The target is an AraC-type DNA-binding domain-containing protein from Actinomycetes.

Target sequence, possibly a single domain: MFVDAFGKTPIAYLTMLRVQEMARLLRESDLSVAAVGRCVGWSSRSRATEAFIEHVGLSPSRYRSMRPVVADR

Starting nanobody, numbered sequentially along the chain: QVQLVESGGGLVQAGGSLRLSCTASGYTVSKYANAWYRQAPGKERELVAAIAIIGITIYADSVKGRFTISRDNTKNTVSLQMDSLKPEDTAVYYCNAYREYAKTGGEEEFWGQGTQVTVSS

All structures and outcomes here are computed rather than measured, with each effect judged by comparing predicted interfaces.

The first trial makes the edit Y59R in CDR2 and scores about level with the parent, the best design so far. The binder's Tyr59 has no stable contact with the target, and arginine only grazes the target's Pro68. Elsewhere, the salt bridge from binder Arg99 to target Glu54 disappears without evident net cost. The parent is kept.

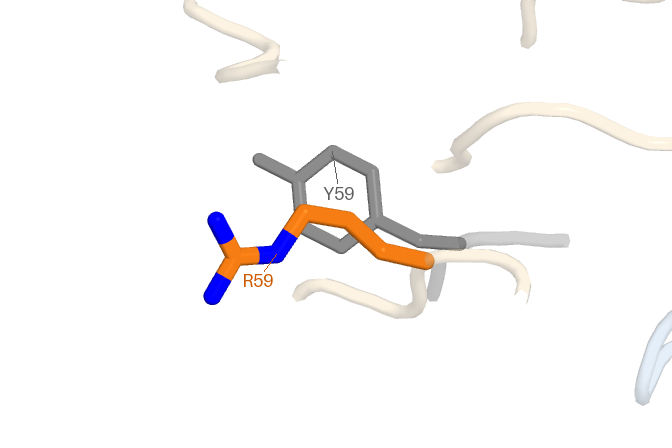
Close-up of Y59R, with the old side chain gray and the new one orange; target residues, blue in the close-ups, are too distant to be drawn here. Each close-up shows one of several predicted models, with close polar atoms joined by dashes; the description keeps to bonds found in a majority of the models.

Y98E, in CDR3, is predicted to improve binding. Tyrosine lies against the target's Leu58 and Arg62 and hydrogen-bonds to the arginine. Glutamate keeps both neighbours and turns that bond into a salt bridge, while the binder's framework Tyr37 gains a hydrogen bond to Arg62 and its Arg99 settles against target Gly57. Better polar pairing around Arg62 probably accounts for the gain. This design becomes the parent.

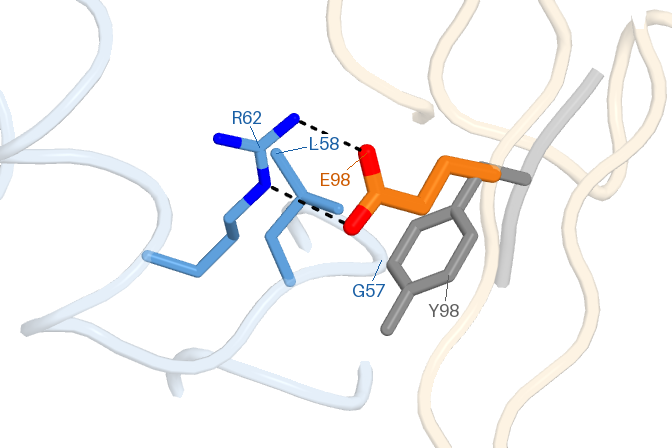
Y98E beside target Gly57, Leu58 and Arg62.

With I56K in CDR2 and E98Q and Y101F in CDR3, computed binding goes down sharply. Lys56 stays against target Ala23 but loses isoleucine's contact with Gln20. Neutral Gln98 gives up the salt bridge to target Arg62, which pairs with binder Glu107 instead, and binder Tyr37 loses its hydrogen bond. Residue 101 just brushes target Ile53 either way. The loss cannot be assigned to one edit, and none is retained.

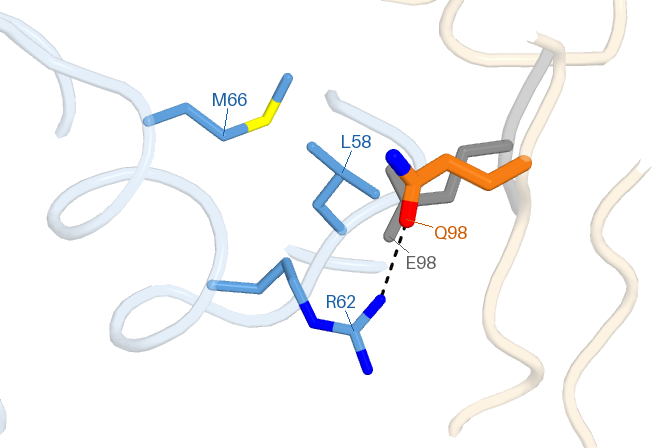
E98Q with target Leu58, Arg62 and Met66.

The CDR2 edit I54T scores far below the parent. Threonine preserves both the backbone hydrogen bond and the packing with target His55, and even adds a hydrogen bond to that residue's backbone. The contacts therefore do not explain the drop. One possibility is that isoleucine's larger nonpolar surface is worth more here than an extra polar bond.

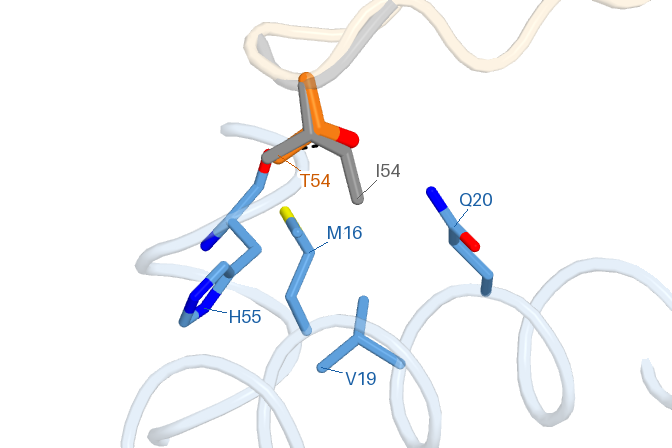
I54T among target Met16, Val19, Gln20 and His55.

Computed binding also goes down with R99Y in CDR3. The tyrosine keeps arginine's contact with target Gly57 and reaches target Ile53, but its neighbours give ground: binder Glu100 no longer rests against target Leu58 and Ser59, and binder Ala102 leaves target Ile53. The rigid ring may win its contact by displacing the rest of the loop.

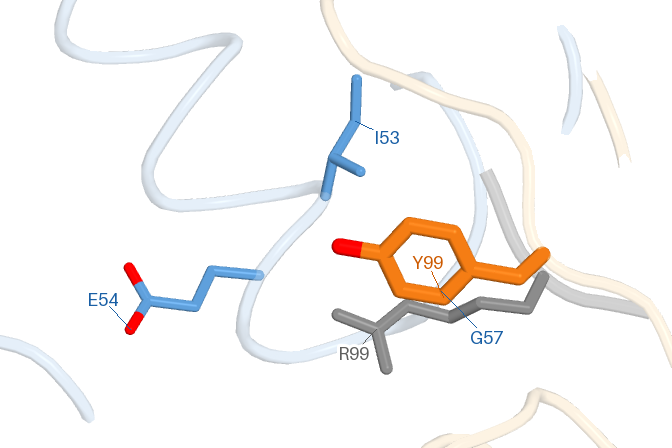
R99Y near target Ile53, Glu54 and Gly57.

A trial combining A52L in CDR2 with R99S and E109Q in CDR3 is predicted to impair binding severely. Leu52 extends alanine's contact with target Val56 to Tyr63, whereas the short Ser99 hardly reaches target Gly57 and Gln109 loses a faint contact with target Arg62. Crowding by leucine or the removal of charged side chains could be responsible, but the trial does not separate them.

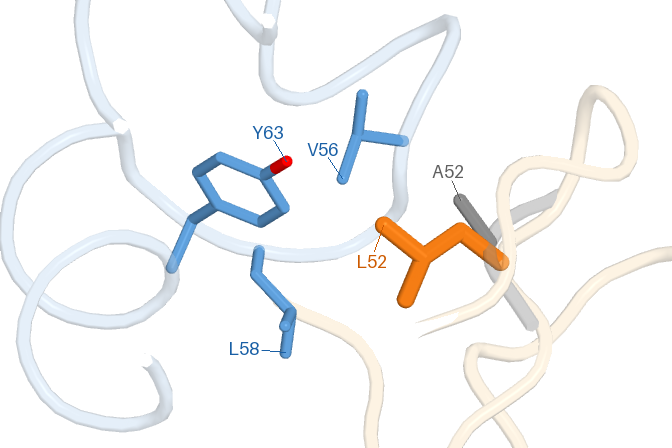
A52L with target Val56, Leu58 and Tyr63.

E98A leaves computed binding essentially unchanged. Alanine only skims target Gly57, Leu58 and Arg62, and both the salt bridge from position 98 and the hydrogen bond from binder Tyr37 vanish. However, binder Glu109 now forms a salt bridge with Arg62, which suggests that another acidic residue can sometimes stand in. The earlier gain may also owe something to removing the bulky tyrosine. The parent keeps Glu98.

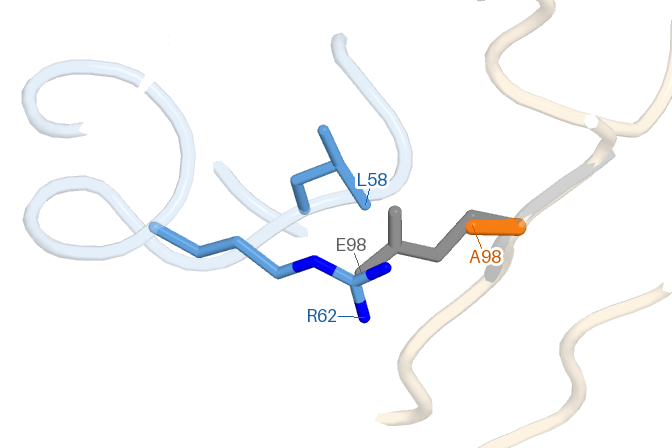
E98A facing target Leu58 and Arg62.

After the edit A52K, the design scores well below the parent, by a large margin. The binder's alanine sits against target Val56, but the lysine variant cannot be placed on the target with confidence, so its contacts are unknown. A long, charged side chain is plausibly a poor match for this close, nonpolar site.

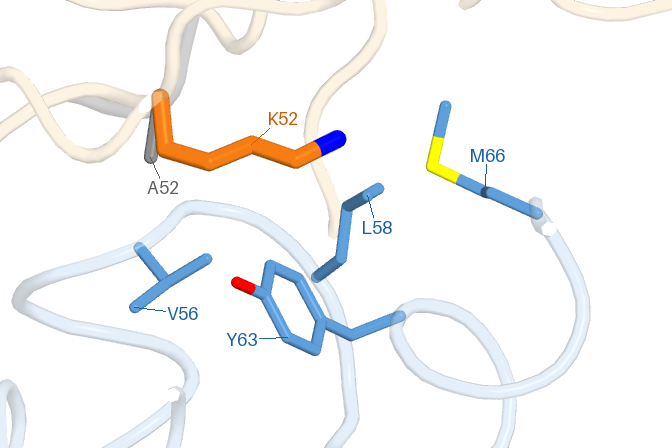
A52K with target Val56, Leu58, Tyr63 and Met66.

Together, the CDR3 edits R99E, Y101F and A102S send computed binding steeply down. In the parent, these positions lie against target Gly57, Ile53 and Glu50, and the variant has no reliable predicted arrangement. Reversing the charge at 99 near the target's acidic Glu54 could be unfavourable, although the other edits may contribute.

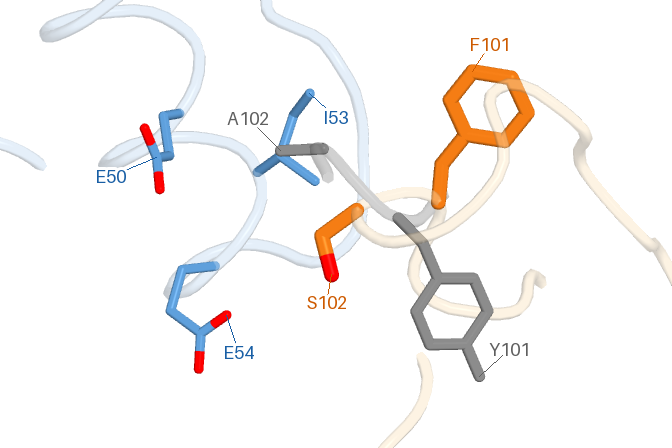
Y101F and A102S, laid onto the parent's pose, near target Glu50, Ile53 and Glu54.

The next trial pairs A33V in CDR1 with I58L and Y59S in CDR2, and it scores above the parent. Val33 adds target Gly57 to alanine's contact with target Leu58. The binder's new Leu58 stays on target Met66 and trades Tyr63 for Arg27, while its Ser59 only grazes target Pro68. Binder Glu98 loses some packing with Arg62 but keeps the salt bridge. A better nonpolar fit is a reasonable interpretation, though no edit can be credited alone. All three pass into the new parent.

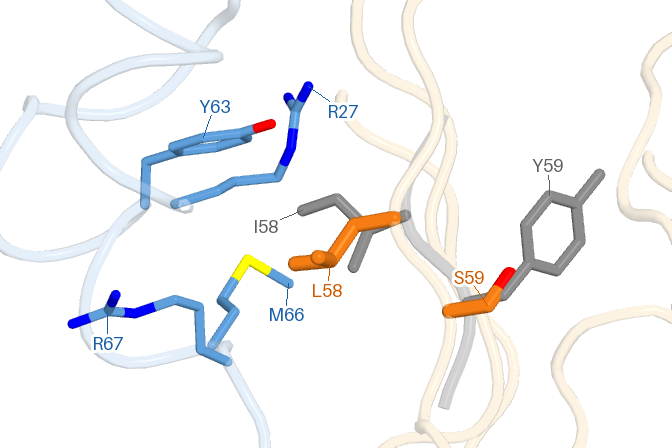
I58L and Y59S with target Arg27, Tyr63, Met66 and Arg67.

L58F is predicted to impair binding. The binder's phenylalanine touches target Tyr63 as well as leucine's partners, Arg27 and Met66, but binder Arg99 comes away from target Gly57. The larger ring may shift how the nanobody sits, so that a local gain costs contact elsewhere.

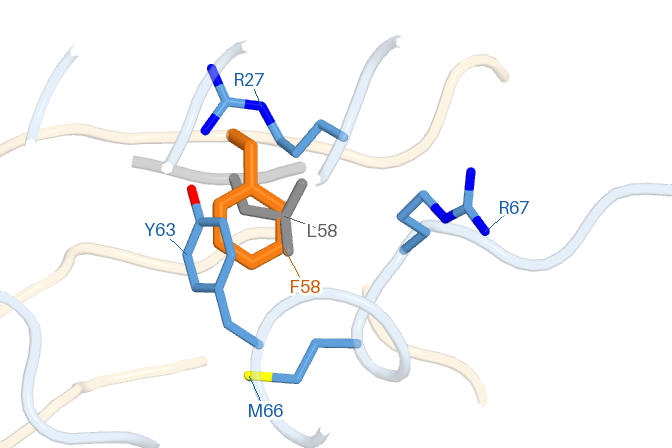
L58F against target Arg27, Tyr63, Met66 and Arg67.

Computed binding falls a long way with I53N in CDR2. In the parent, binder Ile53 makes a backbone hydrogen bond with target Val56 and nestles against Val56 and Gly57, where a helix runs into a loop. With asparagine, the position of the binder becomes uncertain. The polar amide probably cannot replace the nonpolar packing that supports this backbone pairing.

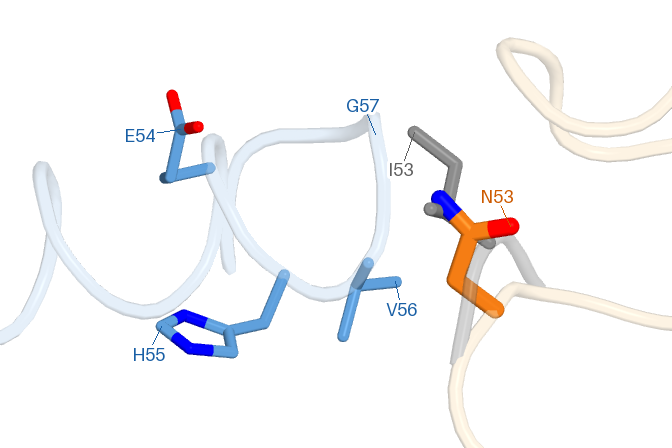
I53N beside target Glu54, His55, Val56 and Gly57.

The combination of G55R in CDR2 with R99E and Y101N in CDR3 scores far below the parent. Binder Gly55 has no lasting target contact and Tyr101 only a slight one, while Arg99 touches target Gly57 and, in this parent, forms a salt bridge with target Glu54. No dependable complex is predicted for the variant. Glu99 might be repelled by Glu54, but it again comes with other edits, and losing glycine could also strain CDR2.

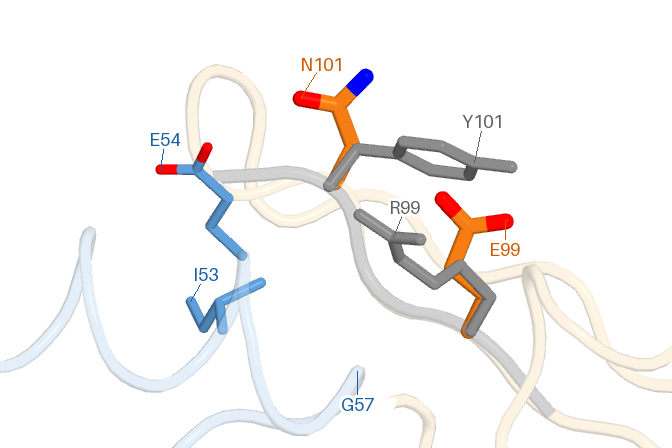
R99E and Y101N near target Ile53, Glu54 and Gly57.

I53A is predicted to impair binding greatly. The binder's alanine keeps the backbone hydrogen bond and packing with target Val56, but both it and binder Arg99 lose touch with target Gly57. New contacts from binder Val33 to target Val56 and Met66 do not compensate. As with asparagine, the result suggests that the backbone bond needs a suitably shaped nonpolar side chain beside it.

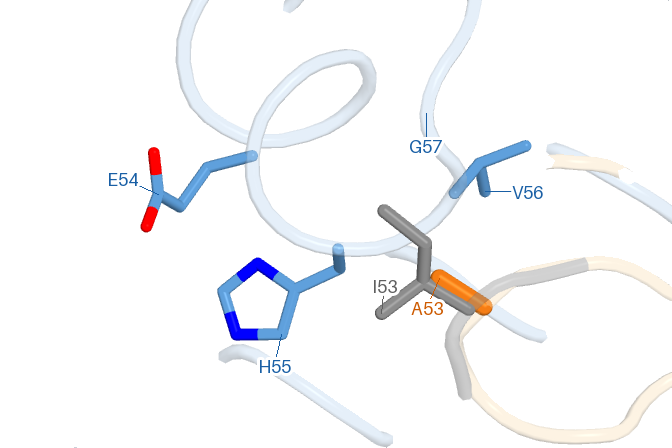
I53A with target Glu54, His55, Val56 and Gly57.

When CDR3 takes the edit E100Y, computed binding goes down heavily. The binder's glutamate hydrogen-bonds to both the backbone and the side chain of target Ser59. Tyrosine retains the backbone bond to target Gly57 and extends the packing from target Leu58 and Ser59 to Arg62, but loses the hydrogen bonds to Ser59. Binder Ala102 also leaves target Glu50. The carboxylate seems to anchor the loop in a way that the ring cannot.

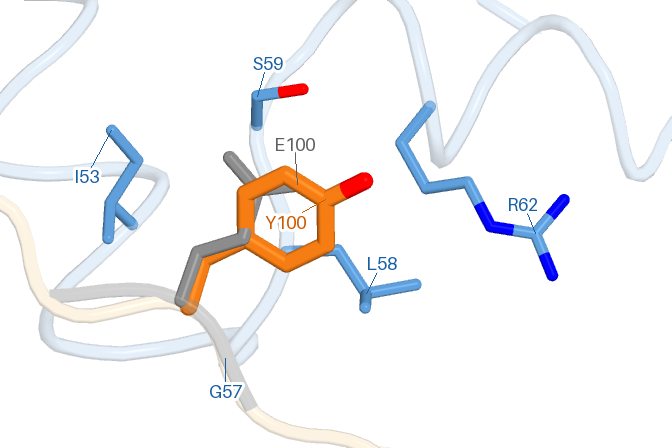
E100Y along target Ile53, Gly57, Leu58, Ser59 and Arg62.

With A52V, computed binding goes up. Valine keeps alanine's contact with target Val56 and adds Tyr63, with no loss elsewhere. Leucine reached the same residues in a design that scored far lower, but it came with other edits. Compact, branched valine probably fills the space without crowding it, and this design becomes the parent.

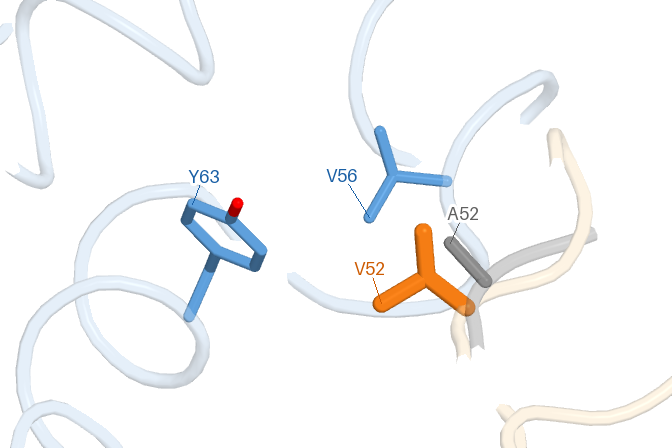
A52V against target Val56 and Tyr63.

I53W scores far below this parent. The binder's tryptophan keeps isoleucine's interactions with target Val56 and Gly57 and spreads onto Glu54 and His55, but the neighbouring binder Ile54 loses its backbone hydrogen bond to His55. The bulky ring may prise the two backbones apart. Polar, smaller and larger replacements have thus all fared much worse than isoleucine.

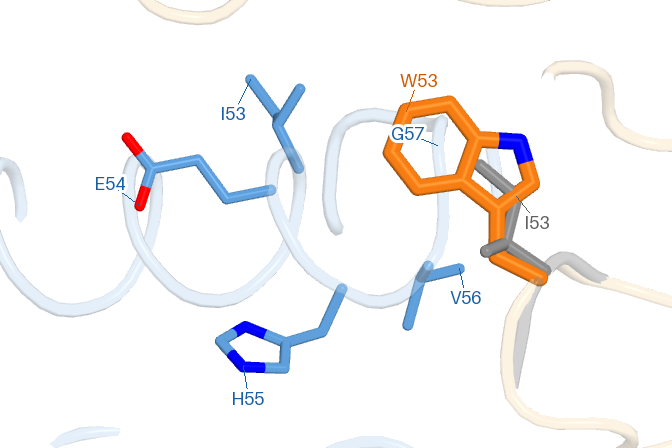
I53W with target Ile53, Glu54, His55, Val56 and Gly57.

The CDR2 edit I56T is predicted to impair binding. In this parent, binder Ile56 makes only glancing contacts with target Gln20, Ala23, Arg27 and Tyr63, and threonine keeps just those with Arg27 and Tyr63. Such light contacts explain the loss only in part, although even loose nonpolar cover of the target's helix may be useful.

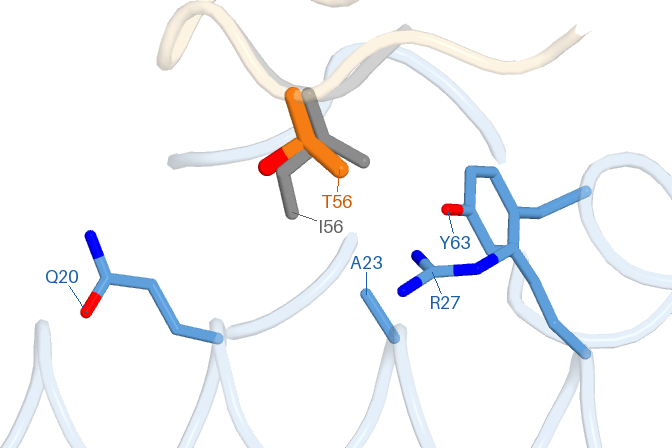
I56T near target Gln20, Ala23, Arg27 and Tyr63.

A trial with V33L, V52I and L58E scores about the same as the parent. The binder's Glu58 leaves target Met66 but forms salt bridges with Arg27 and Arg67 and a hydrogen bond to Tyr63. Leu33 exchanges target Gly57 for Met66, and Ile52 keeps target Val56 but loses Tyr63. Binder Tyr37 no longer bonds to target Arg62, and binder Glu98 and Ala102 lose packing. Gains and losses may cancel, leaving each edit's worth unresolved, and the parent is kept.

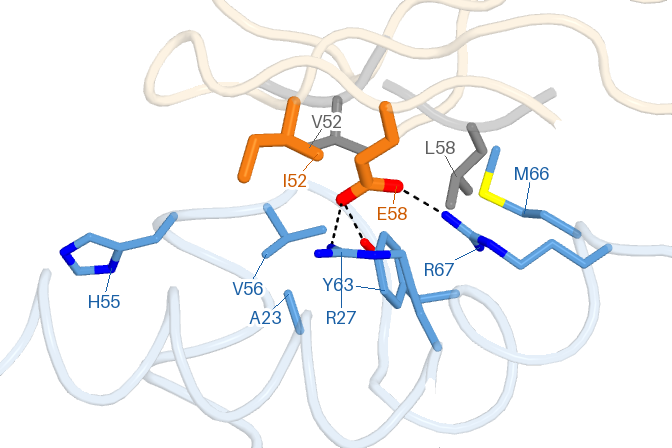
L58E and V52I with target Arg27, Val56, Tyr63, Met66 and Arg67 among the residues drawn.

The best design overall carries A33V, A52V, I58L, Y59S and Y98E. It scores far above the starting nanobody, and its interface is predicted with confidence.

Final sequence: QVQLVESGGGLVQAGGSLRLSCTASGYTVSKYVNAWYRQAPGKERELVAAIVIIGITLSADSVKGRFTISRDNTKNTVSLQMDSLKPEDTAVYYCNAEREYAKTGGEEEFWGQGTQVTVSS

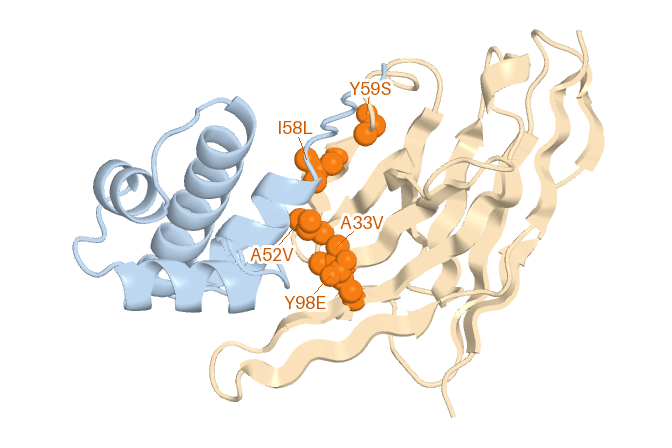
The final complex, with the target pale blue, the binder pale orange and the side chains that differ from the start as orange spheres.

The predictions favor a binder that pairs its backbone with the target's His55, Val56 and Gly57, through binder positions 54, 53 and 100 respectively, and surrounds those bonds with aliphatic side chains of moderate size. Isoleucine is preferred at binder positions 53 and 54 and, less strongly, at 56, and valine suits position 52 against target Val56 and Tyr63. Binder Val33 covers target Gly57 and Leu58, while binder Leu47 and Leu58 meet target Met66. Leucine at 58 is favored over phenylalanine, though glutamate is tolerated there in one combination, where it pairs with the target's arginines.

In CDR3, the predictions favor glutamate at 100 to hydrogen-bond with target Ser59, and an acidic partner for target Arg62, supplied by Glu98 with support from framework Tyr37. Arginine is best kept at 99, beside target Gly57 and Glu54, while binder Ala102 and Lys103 meet the helix bearing target Glu50, the lysine through a salt bridge. The changes to avoid are lysine at 52, small polar residues at 53, 54 and 56, alanine at 53, and aromatic rings at 53, 58, 98, 99 and 100. On this target, an added contact often fails to raise predicted binding, particularly when it comes at the expense of existing hydrogen bonds or packing.